Designing a minibinder against a Streptomyces DNA-binding protein

A tyrosine projecting from a helix is the landmark of this site on a DNA-binding protein from Streptomyces. Around it lie more tyrosines, two glutamates, basic residues on strands, and a loop rich in alanine and glycine.

Target sequence: MHDQRRSQLLRGVLDLCLLALIGERPRYGYEFVEALTESGLDLVSEGSIYPLLARMERGGLVDSYRAPSAAGGAPRKYYRLTDAGAAELAAGRATWGTFTVAVTRTLEGQGGAQNSDAGDTGARHDTAGDQ

Starting 64-residue binder: GRKLTPAQADRADELADRLLAELFRRGYRVTPEIKKAADKITRSEPLPFEEAFRRVLAVARRIQ

Predicted complex (target, then binder):
């Protein structure tokens, strides 16, 4: 049940995660799932990444090429970042940074404004007995 | 074993990647033998994911 909640959240950020993984080094399909899982971002479906990769390639954010993998077998389709993809990754990281701060503040119900001159440390979450 | 067009090969390779990813998600180690089995299964005939996965899962269970 909690996997569905993570999947819903991940859907909103998965393309940014894929760009970041490609930016570290070129990867092919299975390696994305491996890397995401090792980071604790388990996918609901293994097939959820391929439409995103195709869209990013059509949009010029990544390129693909075929190359042998170290394990042998059929050549794999690797993805690599274009200059436009690098710019999108940088912008996405910045947006994510401010977005997650805002979400965290909302979820934690922080008392008082962050820029309050009055500095009310007694308004913390554990002060439930006060009016 | 059949000759594949470039588009058919791309689809088979994508399906093979999907099979390996699902095995990994289920806790199986993705070994070179399993990678070769997935490649063979997806290139031998067009299969829906469910059937291809059943076959590659059988290989993984036998060797792990």
């Amino acid at each position: 049940m909690h996997d569905q909640r993570r999947s819903q959240l991940l859907r909103g950020v998965l393309d940014l995660c894929l760009l970041a993984l490609i930016g570290e080094r070129p990867r092919y399909g299975y390696e994305f799932v491996e890397a995401l899982t090792e980071s604790g971002l388990d996918l609901v479906s293994e097939g959820s990444i391929y439409p995103l990769l195709a869209r990013m390639e059509r949009g010029g954010l990544v390129d693909s090429y075929r190359a042998p993998s170290a394990a042998g077998g059929a050549p794999r389709k690797y993805y690599r970042l274009t200059d436009a993809g690098a710019a999108e990754l940088a912008a996405g990281r910045a947006t994510w940074g401010t977005f997650t701060v805002a979400v965290t503040r909302t979820l934690e119900g922080q008392g008082g404004a962050q820029n309050s001159d009055a500095g009310d440390t007694g308004a913390r979450h554990d002060t439930a007995g006060d009016q | 074993g059949r000759k594949l067009t470039p588009a058919q090969a791309d689809r088979a390779d994508e399906l093979a990647d999907r099979l390996l990813a699902e095995l990994f998600r289920r806790g199986y180690r993705v070994t070179p033998e399993i990678k070769k089995a997935a490649d063979k299964i997806t290139r031998s005939e067009p299969l829906p994911f469910e059937e291809a996965f059943r076959r590659v899962l059988a290989v993984a269970r036998r060797i792990q």

All structures and effects on binding here are a model's plausible estimates, and none has been measured. Each candidate carries substitutions in the binder and is compared with the reference, the best design so far. Substitutions carry forward only when a candidate becomes the reference.

1. What does D17E+L20F do? Prediction: The pair is harmless. Phe20 keeps the contact with target Tyr30, the landmark, and reaches target Arg76. Glu17 retains its charge and stays against target Tyr28, but leaves neighbouring Gly29.

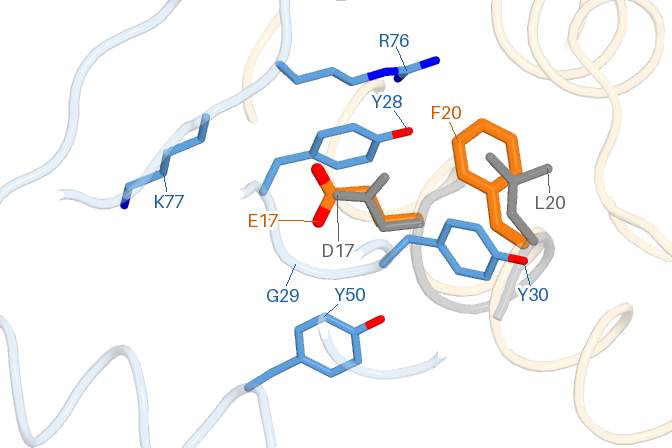
D17E+L20F near target Tyr28, Tyr30 and Arg76, with old side chains gray, new ones orange and target residues blue. Each close-up shows one of several predicted models, with close polar atoms joined by dashes; only those that persist from model to model count as bonds in the text.

2. How does A21W+E22K+F24I fare? Prediction: It matches the reference in silico. Trp21 touches target Val33 and Glu46 as alanine did, and Lys22 removes a like charge near that glutamate. Ile24 keeps target Tyr30 but loses Glu34 and Thr37, so gains and losses may cancel.

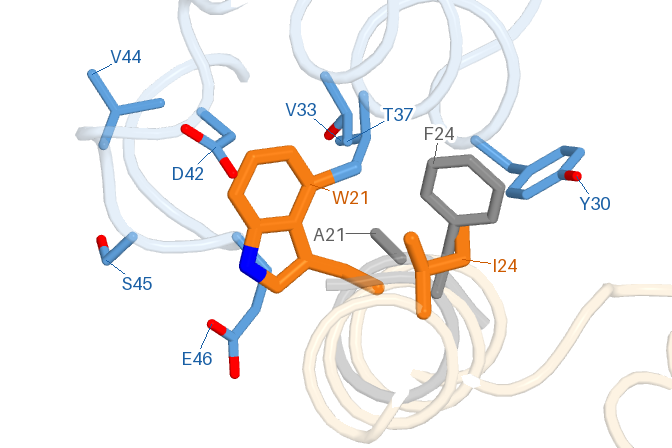
A21W+F24I near target Tyr30, Val33 and Glu46.

3. What about A21S+F49H? Prediction: Binding is expected to stay about the same. Ser21 preserves alanine's packing on target Val33 and Glu46, and His49 gives up only a marginal contact with that glutamate.

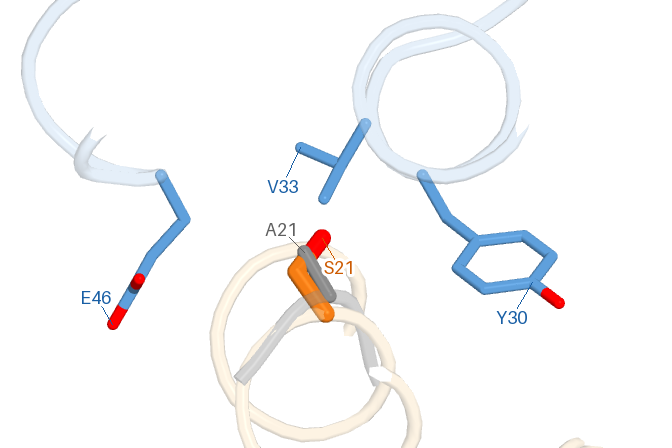
A21S beside target Tyr30, Val33 and Glu46.

4. What follows from D13R+A16D? Prediction: The candidate underperforms in silico, and cannot be placed reliably on the target. Asp13 forms a salt bridge with target Arg66 in the reference, so arginine may turn attraction into repulsion. Asp16, replacing an alanine that grazes target Arg76, could also contribute.

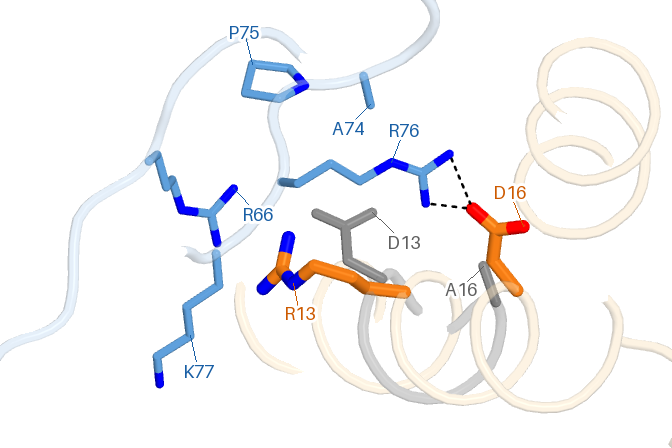
D13R+A16D near target Arg66, Arg76 and Lys77.

5. How does D13Q+D17L+F49K compare? Prediction: It is expected to be a weaker binder, with an uncertain bound position. It removes the acids that pair with target Arg66 and pack on target Tyr28 and Gly29, probably a poor trade beside a basic patch.

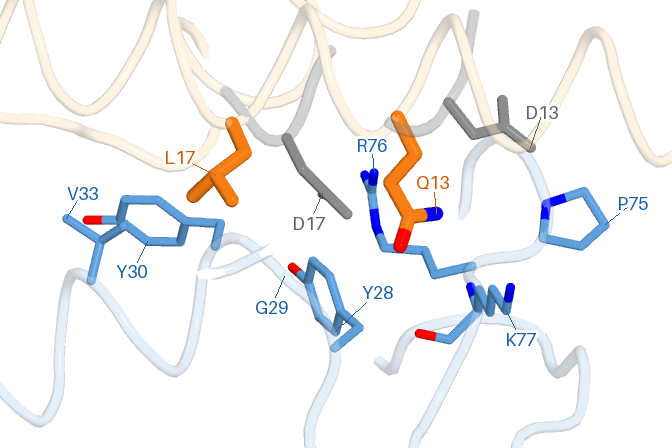
D13Q+D17L near target Tyr28, Gly29 and Arg76.

6. Does R25I+D39L change anything? Prediction: The substitutions are harmless. Ile25 trades hydrogen bonds to the backbone of target Leu43 and Val44 for packing along that stretch and on target Val33. Leu39 still touches target Ala74, but loses the hydrogen bond to it and the salt bridge to target Arg76. New hydrogen bonds from binder Asp17 may compensate.

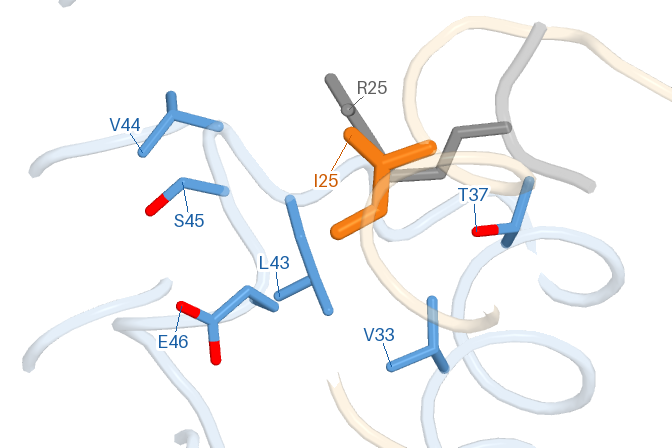
R25I beside target Val33, Leu43, Val44 and Glu46.

7. What is the effect of D17I+D39Y? Prediction: The pair is harmful, and no dependable complex emerges. Branched, nonpolar isoleucine may fit badly where Asp17 meets target Tyr28 and Gly29, while tyrosine cannot replace Asp39's salt bridge to target Arg76.

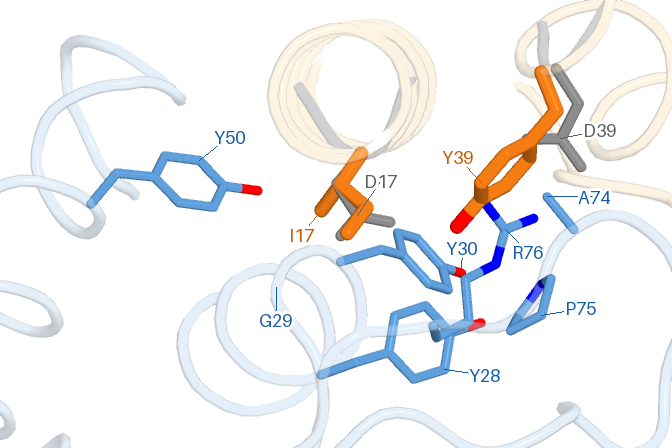
D17I+D39Y laid onto the earlier design's pose, near target Tyr28, Ala74 and Arg76.

8. Where does D17I+R25I+V30K stand? Prediction: It underperforms in silico, with its docking unresolved. Ile25 is tolerated in candidate 6, so suspicion falls on losing Asp17, or on putting a charge where binder Val30 rests against target Tyr30.

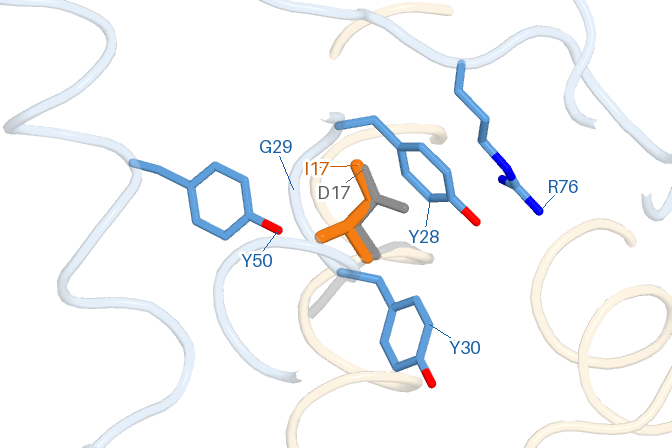
D17I laid onto the earlier design's pose, near target Tyr28, Tyr30 and Tyr50.

9. What comes of L20I+R25K+D39G? Prediction: Weaker binding is expected, and there are no trustworthy new contacts to explain it. The replaced residues touch target Tyr30, Leu43, Val44, Ala74 and Arg76, and glycine may also loosen the binder's second helix.

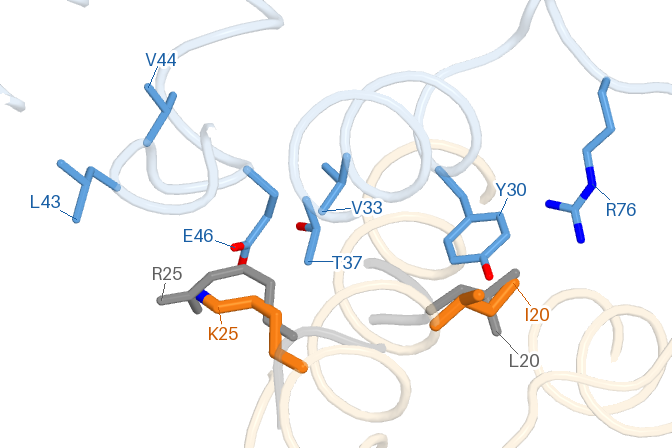
L20I+R25K near target Tyr30, Leu43 and Val44.

10. How does D10W+A21D do? Prediction: It is harmful, leaving the binder's placement in doubt. Trp10 cannot keep the salt bridge to target Arg66, and Asp21 puts an acid where alanine meets target Val33 and Glu46. Either charge change could be responsible.

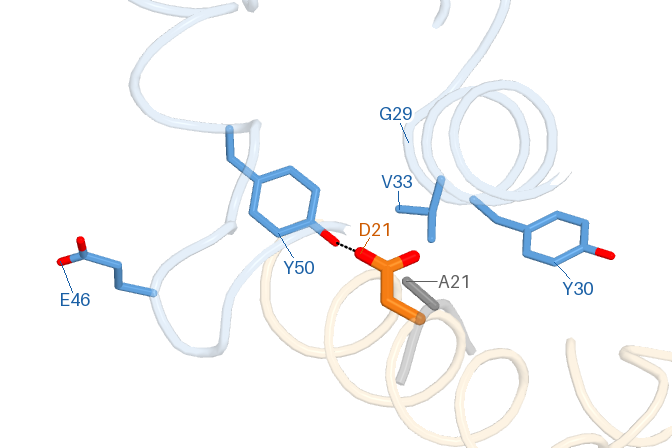
A21D beside target Val33, Glu46 and Tyr50.

11. What happens with D13P+E22D? Prediction: The candidate ties with the reference in silico. Pro13 exchanges a salt bridge for packing on target Arg66 and Arg76, while Asp22 no longer holds a like charge close to target Glu46. These changes may offset the lost bridge and proline's usual cost in a helix.

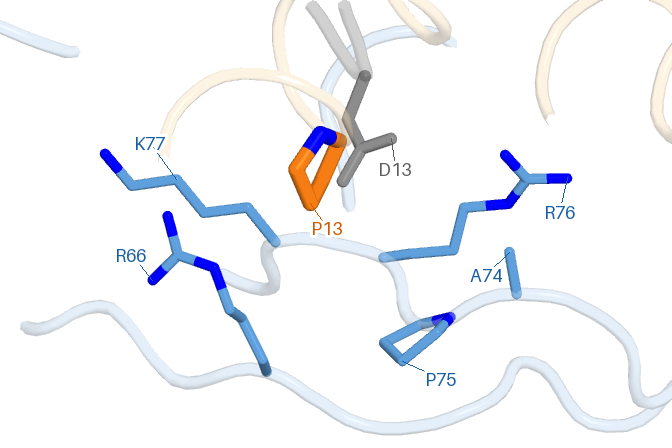
D13P near target Arg66 and Arg76.

12. What does E14V+K35W bring? Prediction: It is harmless. Val14 packs on target Tyr50 as glutamate did. Where lysine made only glancing contact, Trp35 spreads across target Tyr28, Tyr30, Ala71 and Arg76. Binder Leu20 loses target Tyr30, however, so the packing may simply be redistributed.

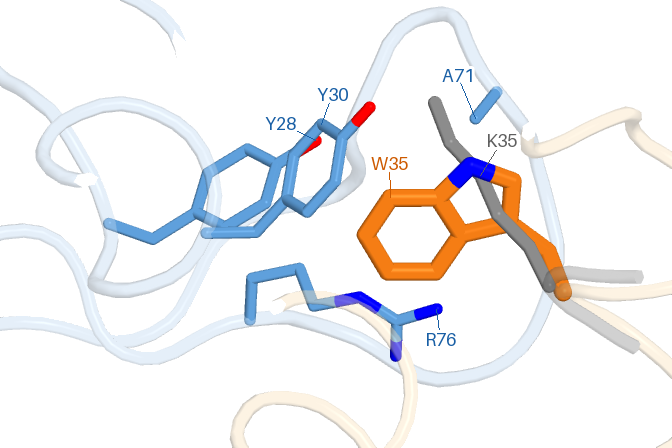
K35W among target Tyr28, Tyr30, Ala71 and Arg76.

13. How about E14S+L20Y+D39I? Prediction: This is expected to be a weaker binder, with no settled binding geometry. The substitutions alter residues touching target Tyr50, Tyr30, Ala74 and Arg76 all at once, so the cause cannot be singled out.

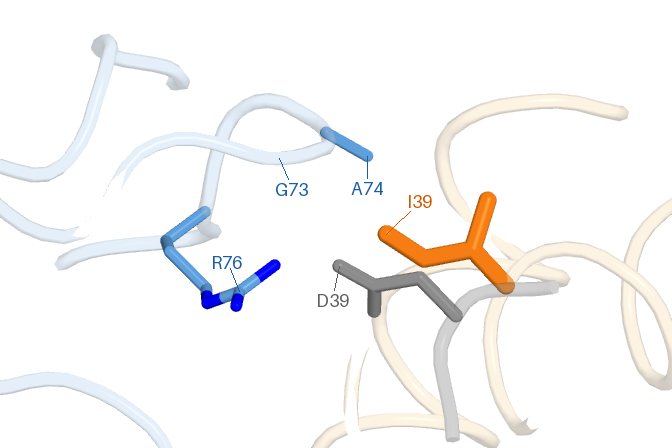
D39I near target Gly73, Ala74 and Arg76.

14. What results from D39A+R43F? Prediction: It outperforms the reference by a wide margin in silico and takes its place. Phe43 keeps the packing on target Ala74 while removing a positive charge near target Arg66. Ala39 gives up its polar bonds to target Ala74 and Arg76, and binder Asp13 now engages that arginine through a salt bridge, packing and a backbone hydrogen bond. Reduced repulsion and this change of partner plausibly explain the gain, though neither substitution is tested alone.

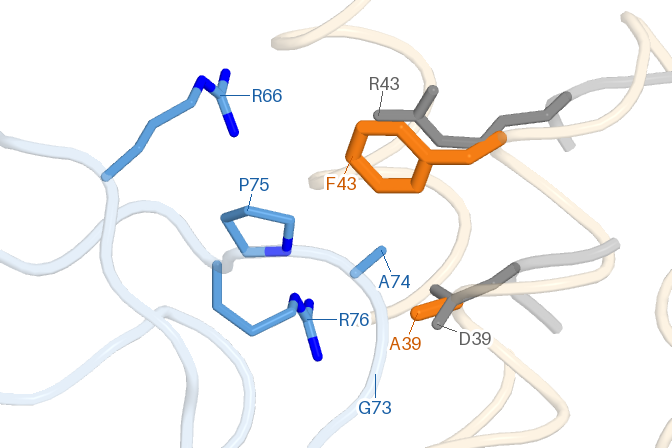
D39A+R43F near target Arg66, Ala74 and Arg76.

15. How does R11E+F24L+T42V compare? Prediction: The set is helpful, and this candidate becomes the reference. Leu24 keeps target Tyr30 and Thr37 but drops phenylalanine's contact with target Glu34. Positions 11 and 42 have no lasting target contact before or after, so the contacts leave the gain unexplained.

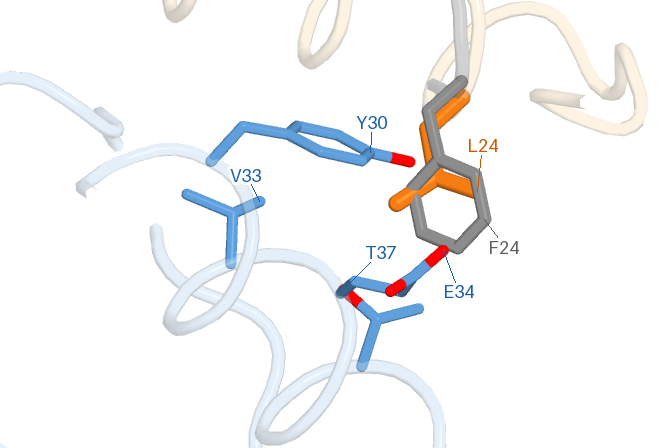
F24L beside target Tyr30, Glu34 and Thr37.

16. What does E14I+L24F+A39D do? Prediction: It is harmful. Ile14 still packs on target Tyr50, and Phe24 and Asp39 recover their original contacts. Meanwhile, binder Lys35 loses a salt bridge to target Glu34, and binder Lys36 leaves target Gly73. The restored contacts may come at their neighbours' expense.

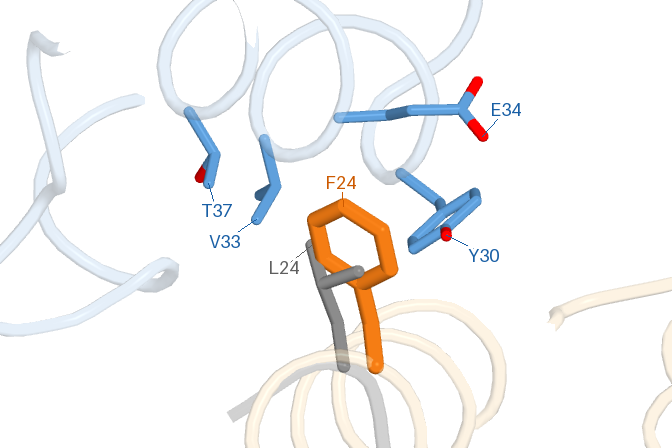
L24F beside target Tyr30, Glu34 and Thr37.

17. How does D13S+E14N fare? Prediction: It is expected to be a much weaker binder. Ser13 keeps a backbone hydrogen bond to target Arg76, but loses the salt bridges to target Arg66 and Arg76 and the contacts with target Lys77. Asn14 only brushes target Tyr50, where glutamate packed. Both losses probably matter.

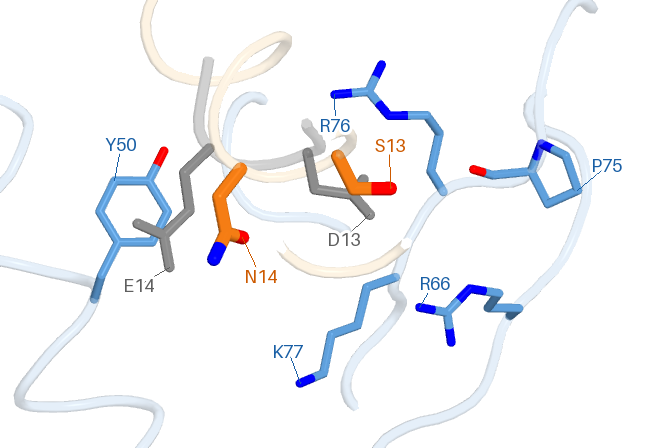
D13S+E14N near target Tyr50, Arg66, Arg76 and Lys77.

The best design overall is candidate 15, which carries R11E+F24L+D39A+T42V+R43F and far outperforms the start in silico.

Final sequence: GRKLTPAQADEADELADRLLAELLRRGYRVTPEIKKAAAKIVFSEPLPFEEAFRRVLAVARRIQ

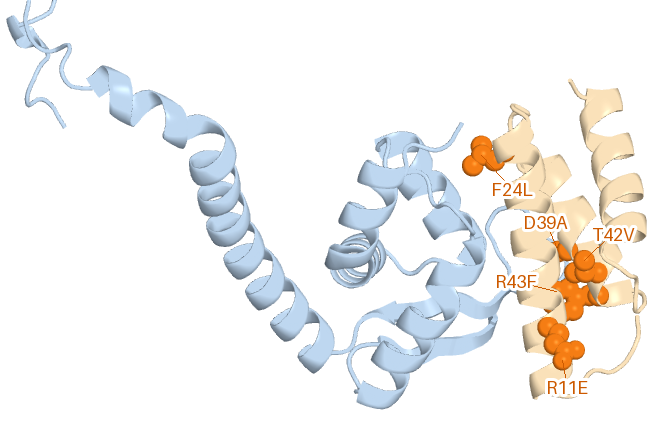
The final complex, with the target pale blue, the binder pale orange and side chains that differ from the start as orange spheres.

What does this target want from a binder? The predictions favor an acidic first helix facing the target's basic strands. Binder Asp10 pairs with target Arg66 and Lys77, and binder Asp13 with target Arg66 and Arg76. Binder Asp17 also pairs with target Arg76, and hydrogen-bonds to target Tyr50 and the backbone of Tyr30.

They also favor nonpolar side chains around target Tyr30, supplied by binder Leu20, Leu24 and Val30, and a residue at position 14 that can pack on target Tyr50. On the second helix, the preferred combination is a small Ala39 with an uncharged, aromatic Phe43 against target Ala74, while binder Lys35 pairs with target Glu34.

The predictions argue against positive charge near target Arg66, nonpolar residues at binder position 17, an acid at 21, and short polar residues at 14. Replacing Asp13 is risky, although proline is tolerated in the starting design. Because every candidate combines substitutions, these preferences for individual positions remain inferences.